Side-chain swaps in a minibinder against a DUF4296 protein

The target was a DUF4296 domain-containing protein from the Bacteroidota/Chlorobiota group. Its site was a mostly helical surface, and the binder had three helices and 87 residues. All structures and binding outcomes here were computed, not measured.

Target sequence: MLRRLTQISLATSLAVSLALVGCSDGDVPDERLVATYADVILIRESMNDTLLVQHKVDSVLTAHSYVREDFEKDLRSMGTNPKLFKSFYDSVSVKLSLMRDTTSP

Starting binder: MSRRERLRRRIARYYERLMKLIDIYERLEEEYEKAPDDGKEEIEEEMERLLEAIEEATDKLLDAILEFINSGAEEEERYRRRLRARA

Folding the sequences together gives this model.
Amino acid sequence: MLRRLTQISLATSLAVSLALVGCSDGDVPDERLVATYADVILIRESMNDTLLVQHKVDSVLTAHSYVREDFEKDLRSMGTNPKLFKSFYDSVSVKLSLMRDTTSP
Amino acid sequence: MSRRERLRRRIARYYERLMKLIDIYERLEEEYEKAPDDGKEEIEEEMERLLEAIEEATDKLLDAILEFINSGAEEEERYRRRLRARA
Repeated sequence: MLRRLTQISLATSLAVSLALVGCSDGDVPDERLVATYADVILIRESMNDTLLVQHKVDSVLTAHSYVREDFEKDLRSMGTNPKLFKSFYDSVSVKLSLMRDTTSP
Repeated sequence: MSRRERLRRRIARYYERLMKLIDIYERLEEEYEKAPDDGKEEIEEEMERLLEAIEEATDKLLDAILEFINSGAEEEERYRRRLRARA
């Protein structure tokens, strides 16, 4: 018990308050991540499991300036904020609907 | 049923669970705002339990999503190659 109080007593509430308040980008999902994920999901939903599918996924990631590891890291980071993650999925759903409308016969 | 279809169904299940948990959490946030001070502690405890469940559901959903994105012909081709080698 004393260990946790000693480790925390140094911290000023000022720094913590600033982190909580200044999150306007944190409330809105990153547009590059939204666009990249939508493109990747479209590929995975539209293609059979072939060697070509992973090549196309890599091409999409590169087109959005993503290395696969960074893309995966950014996706996992979304999971630490449930409201942000919900907003992300809503944005992806809208984007996928628009992509279907522009590719319809 | 294929591995791709099993992963898609797993994603759908965890997504539904996560959305339900988030809806409950948002409702509790509204109740917390309106509650008298002596009622807030019980709501906070329930919200903490929900956050733990949300984190777990999110982790499992992301694991399934990444497995779905990364799954492909390489795994199927290695399996088929092993079967042919045994013939």

The site included nonpolar target residues such as Y37, V40, P82 and F85, and charged ones such as R44, E72 and R76. Every swap was made in the binder and compared with the reference, the best design so far.

Trial 1. Scored the E26Y, T58L variant; predicted verdict, inconsequential. On helix 2, L58 added target P82 and F85 to threonine's contact with G79, while Y26 on helix 1 reached target L10. The extra contacts brought no net benefit, and neither swap was kept.

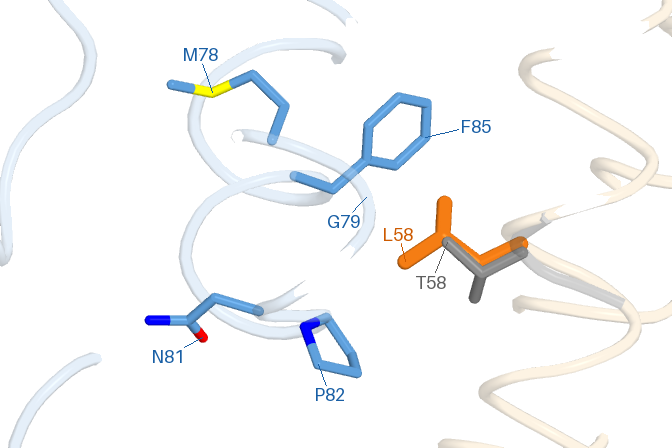
T58L by target G79, P82 and F85, with the old side chain gray, the new orange and target residues blue, as in all close-ups. Throughout, dashed lines are the polar contacts of just the one model drawn; the text counts only contacts that most of the models share.

Trial 2. Introduced into the reference, T58I and I69A produced a large loss in predicted binding. No reliable pose emerged. Binder I69, late in helix 2, had rested on target Y37 and V40, and alanine may have been too small to cover them, though the swaps were not separated.

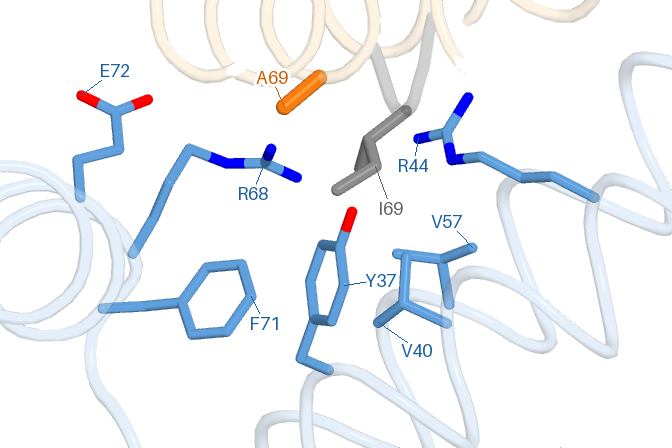
I69A with target Y37, V40 and F71.

Trial 3. Where L66M and E76A were made, modelled affinity was preserved. M66 on helix 2 kept leucine's contact with target E72 but lost R76. A76 on helix 3 touched target L51, where glutamate had lacked a steady partner. The reference stood.

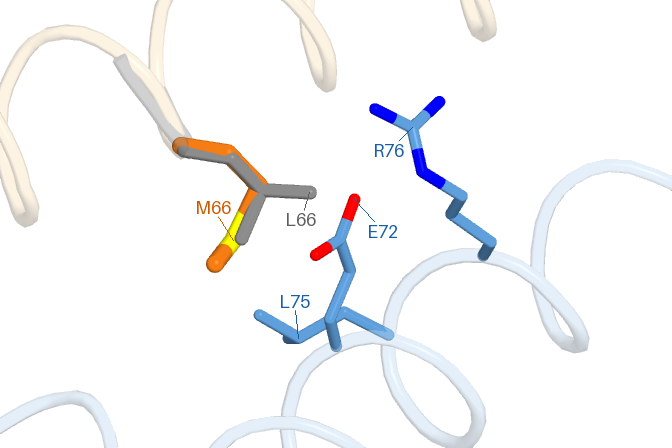
L66M with target E72, L75 and R76.

Trial 4. Next came S71Q with E76R, which tended to leave predicted binding alone. In the binder's loop, Q71 retained serine's hydrogen bonds to target R44 and Q54 and reached T50. The new arginine met target L51 and Q54 and paired with D58, but these additions did not earn a change of reference.

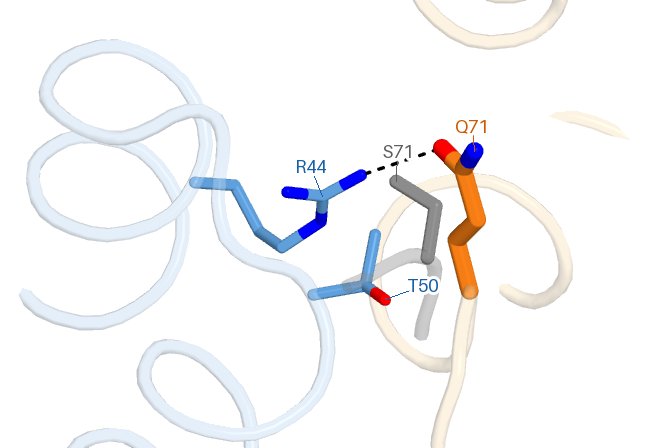
S71Q with target R44 and T50.

Trial 5. T58I, compared with the reference, produced tighter predicted binding. Threonine had touched only target G79; isoleucine also covered P82 and F85. Replacing a hydroxyl with hydrocarbon probably suited this nonpolar patch. Leucine had made the same contacts without a gain, so either shape mattered or E26Y had masked a benefit. The result also implicated I69A in trial 2. T58I entered the reference.

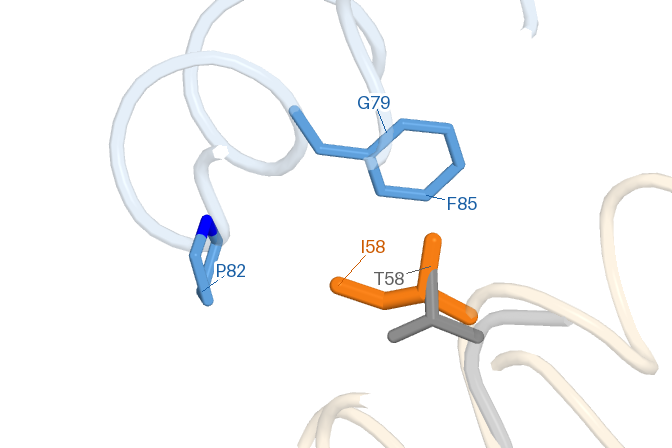
T58I with target G79, P82 and F85.

Trial 6. Scored the R4E, I22V, L62M variant; predicted verdict, severely detrimental. The binder had no dependable pose. Its R4 had hydrogen-bonded to the target backbone at R44, E45 and M47, which glutamate's side chain could not be expected to do. Binder I22 had met target K86, and L62 had met L75, R76 and F85, so any of the three could have contributed. All were discarded.

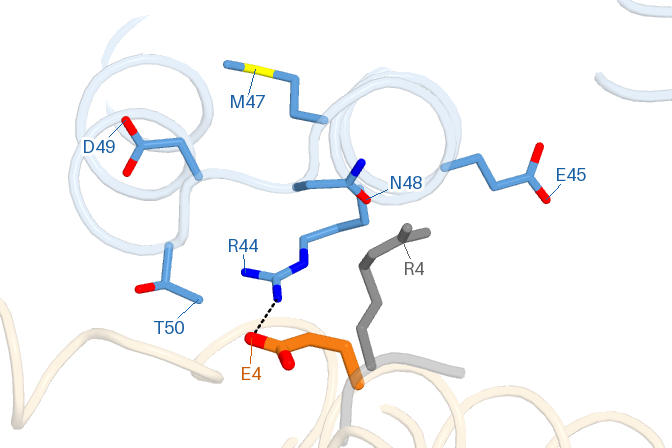
R4E with target R44, E45, M47 and N48.

Trial 7. Introduced together, L18F, E45Q and F68W produced a gain in predicted binding. F18 on helix 1 kept target F85 and added K86. W68 on helix 2 lay against target I41, R44 and E45, as phenylalanine had, while binder position 45 had no steady partner either way. Larger rings may have filled the interface better, but none was tested alone. All three were carried forward.

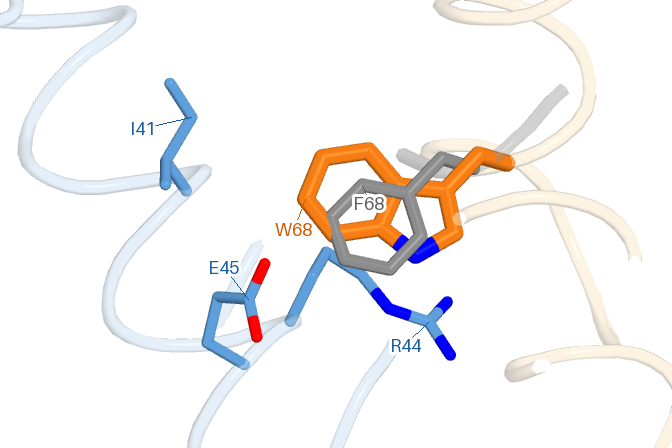
F68W with target I41, R44 and E45.

Trial 8. Where I69T was made, modelled affinity slipped. Threonine kept a backbone hydrogen bond to target R44 but lost the one to Q54, along with isoleucine's packing against Y37 and V40. As with alanine, the likely problem was too little hydrocarbon for this hydrophobic spot. I69 stayed.

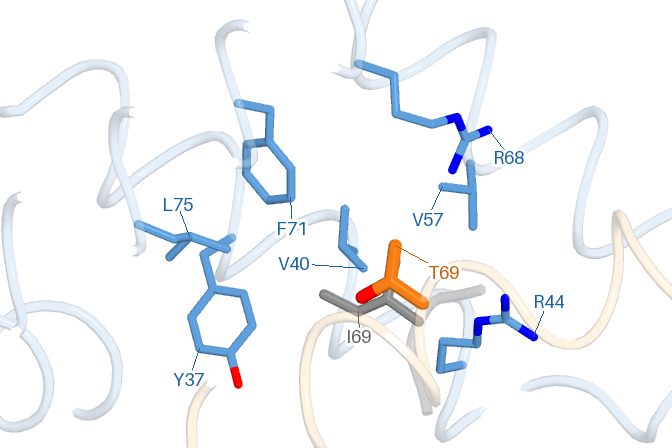
I69T with target Y37, V40 and R44.

Trial 9. Next came I22M, Y25F, E55I and L66I, which tended to improve predicted binding. M22 lay against target P82 and K83, where isoleucine had met P82 and K86. Binder I55 gained a contact with target P82, F25 had no steady partner, and I66 kept target E72 and R76. More nonpolar cover around the proline was a plausible, unisolated cause. This became the reference.

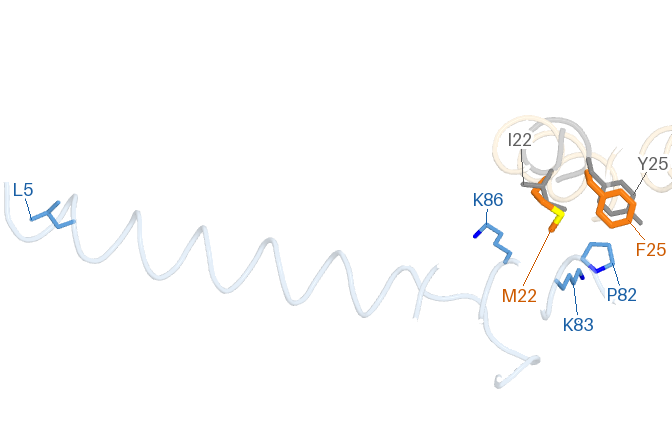
I22M and Y25F with target P82, K83 and K86.

Trial 10. I11L with F18V, compared with the reference, produced looser predicted binding. Binder position 11 gave up only a glancing contact with target Y89. Valine, however, scarcely reached target F85, where phenylalanine had packed against both F85 and K86. The lost ring seemed the likelier cause, and neither swap was kept.

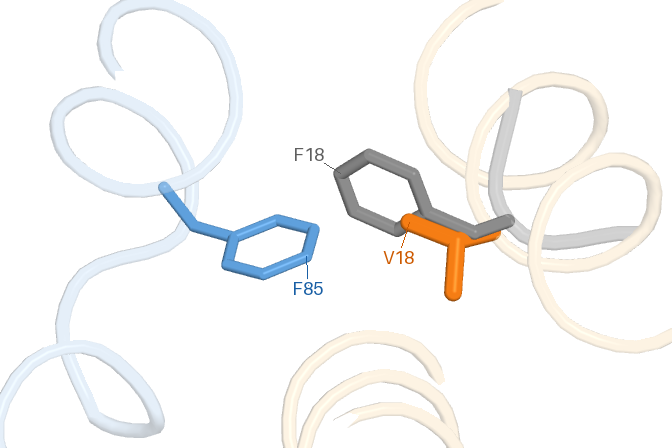
F18V with target F85.

Trial 11. Scored the E76M variant; predicted verdict, inconsequential. In this reference, binder E76 touched target L51, L52 and Q54 and hydrogen-bonded to the backbone from V53 to H55. Methionine retained only L51, suggesting that the polar network contributed little overall. The reference stood.

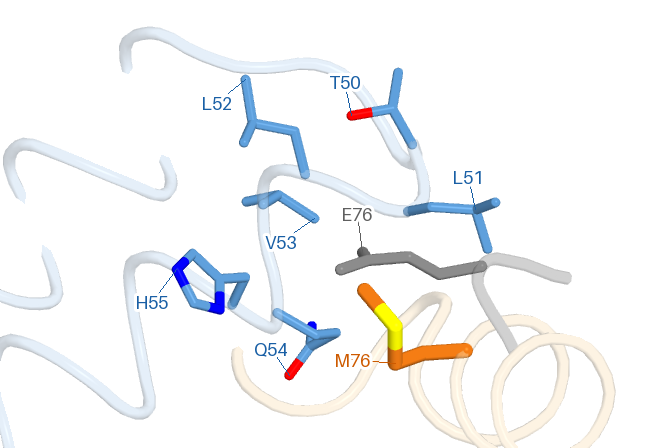
E76M with target L51 through H55.

Trial 12. Introduced into the reference, E26D produced no net change in predicted binding. Glutamate had only grazed target K86, and the shorter aspartate had no steady partner. The position appeared peripheral, and E26 stayed.

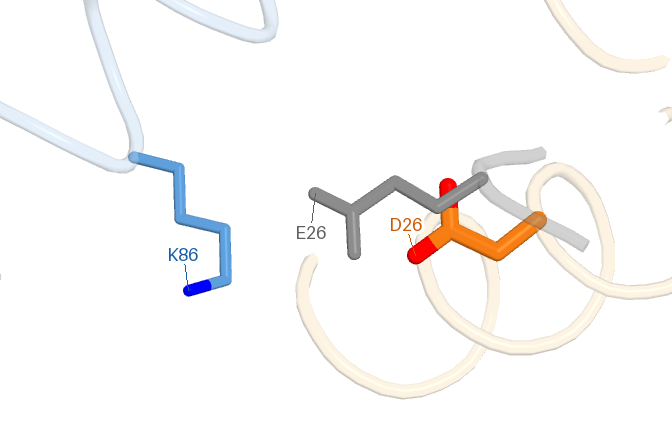
E26D with target K86.

Trial 13. Where M22D, D63Q, N70L and A73Q were made, modelled affinity fell sharply. D22 largely withdrew from target P82 and K83, and Q63 gave up the salt bridge to target R76. L70 touched target R68 but could not make asparagine's hydrogen bonds to R68 and E72. Q73 lost alanine's contact with target Q54. The blame could not be divided, and all four were dropped.

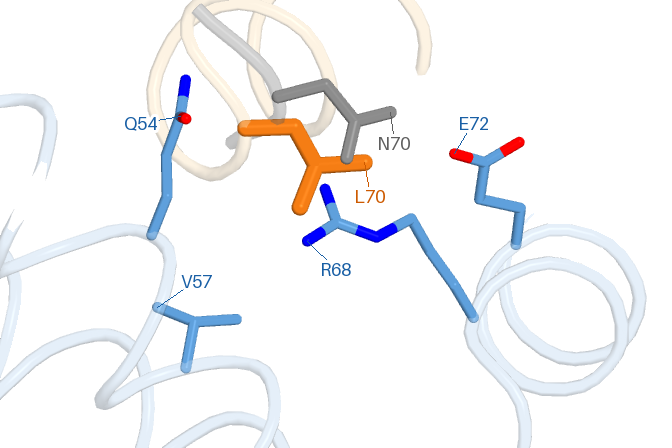
N70L with target R68 and E72.

Trial 14. Next came D59E with E76R, which tended to leave predicted binding alone. Either acid at binder position 59 only brushed target R76. The binder's new arginine kept just target L51, again suggesting that glutamate's hydrogen bonds were dispensable. Neither was adopted.

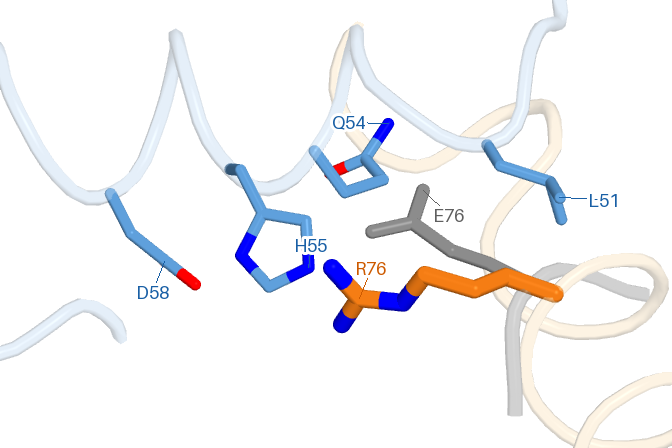
E76R with target L51, Q54, H55 and D58.

Trial 15. Y79L, compared with the reference, produced equivalent predicted binding. Both side chains rested on target L51 from helix 3, so this contact apparently did not need a ring. Y79 stayed.

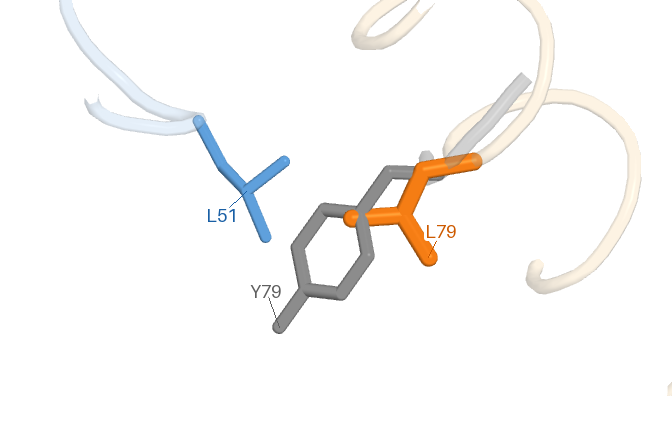
Y79L with target L51.

Trial 16. Scored the F18L, L61I, I65M, I69T variant; predicted verdict, detrimental. The pose shifted. L18 lost target K86, I61 kept F85, and M65 added F85 and F88 to Y37. T69 met target V40 and F71 but lost Y37. I69T had already hurt alone and probably contributed again. The reference stood.

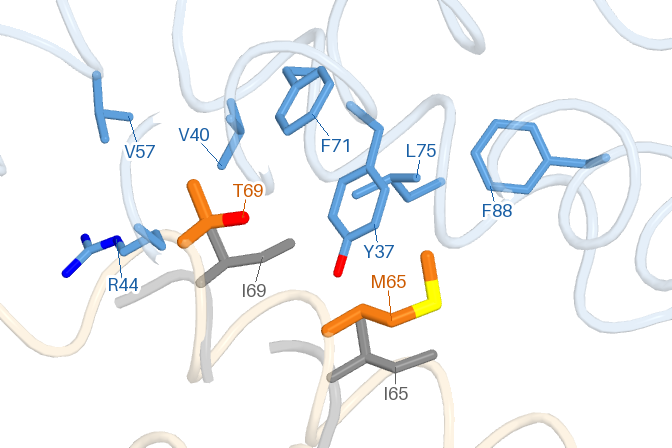
I69T and I65M with target Y37, V40, F71 and F88.

Trial 17. Introduced into the reference, R8K produced no net change in predicted binding. On helix 1, a faint contact with target E45 gave way to a faint one with N48. With the positive charge conserved, little seemed at stake, and R8 stayed.

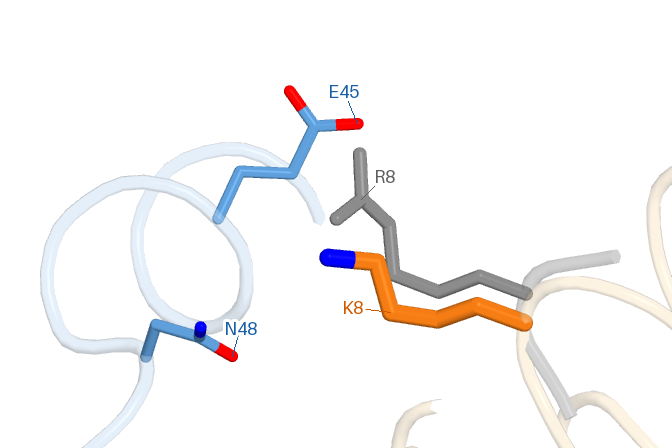
R8K with target E45 and N48.

Trial 18. Where L62I and S71V were made, modelled affinity climbed. I62 kept target L75 and F85 and added R76. V71 lost serine's side-chain hydrogen bond to target R44 but retained the backbone bonds to R44 and Q54. Closer packing at binder position 62 may have helped, though the swaps were not separated. Both joined the reference.

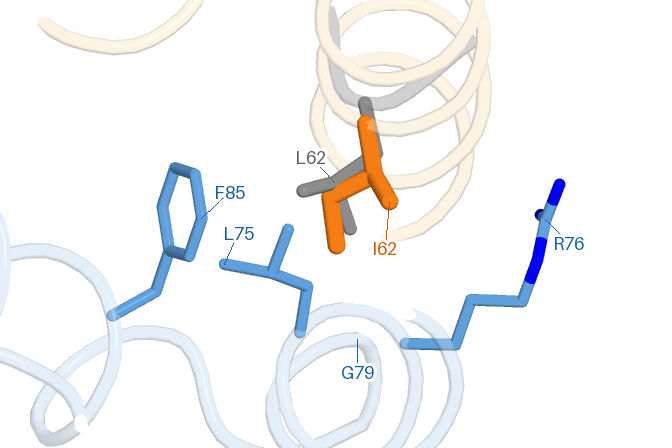
L62I with target L75, R76 and F85.

Trial 19. Next came I11V, I54W, N70D and R80Y, which tended to worsen predicted binding greatly. V11 lost a faint contact with target Y89, W54 stayed on P82, and Y80 bonded to the target's L51 backbone. D70 traded hydrogen bonds to target R68 and E72 for a salt bridge to R68, while binder M22 lost P82 and K83. Repulsion from E72 or crowding by tryptophan were possible causes. None was kept.

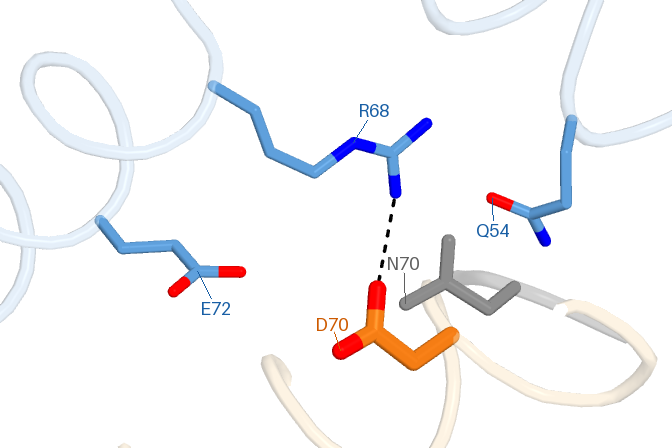
N70D with target Q54, R68 and E72.

The best design came from trial 18 and carried L18F, I22M, Y25F, E45Q, E55I, T58I, L62I, L66I, F68W and S71V. It was predicted to bind far better than the start, with a confidently modelled interface.

Final binder: MSRRERLRRRIARYYERFMKLMDIFERLEEEYEKAPDDGKEEIEQEMERLLEAIIEAIDKLIDAIIEWINVGAEEEERYRRRLRARA

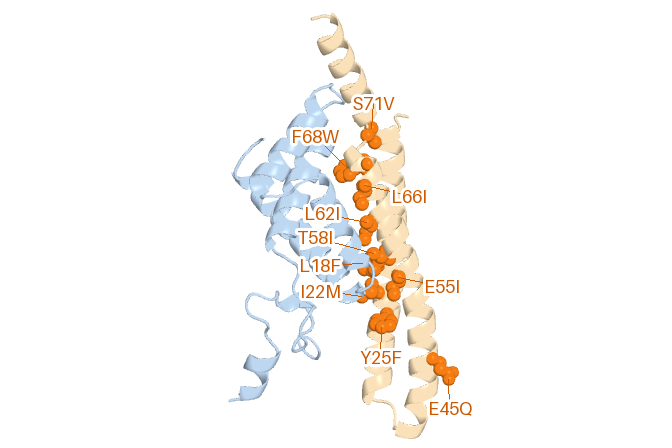
The final complex, with the target pale blue, the binder pale orange and side chains changed from the start as orange spheres.

Overall, the predictions favored nonpolar cover of two target patches. Around target G79, P82 and F85, isoleucine at binder position 58 had the clearest support, with F18, M22 and I62 arriving in successful combinations. At target Y37 and V40, the predictions favored keeping binder I69, flanked by I65 and an aromatic at 68 against target I41 and R44.

Around these patches, the best design retained binder R4 by the target backbone, D63 paired with target R76, and N70 bridging target R68 and E72. Each was replaced only in combinations that fared far worse, so their individual worth remained uncertain. Binder positions 8, 26, 76 and 79 tolerated the swaps tried. The predictions argued most directly against a smaller or polar residue at 69 and, more tentatively, against shrinking 18 or placing an acid at 4, 22 or 70.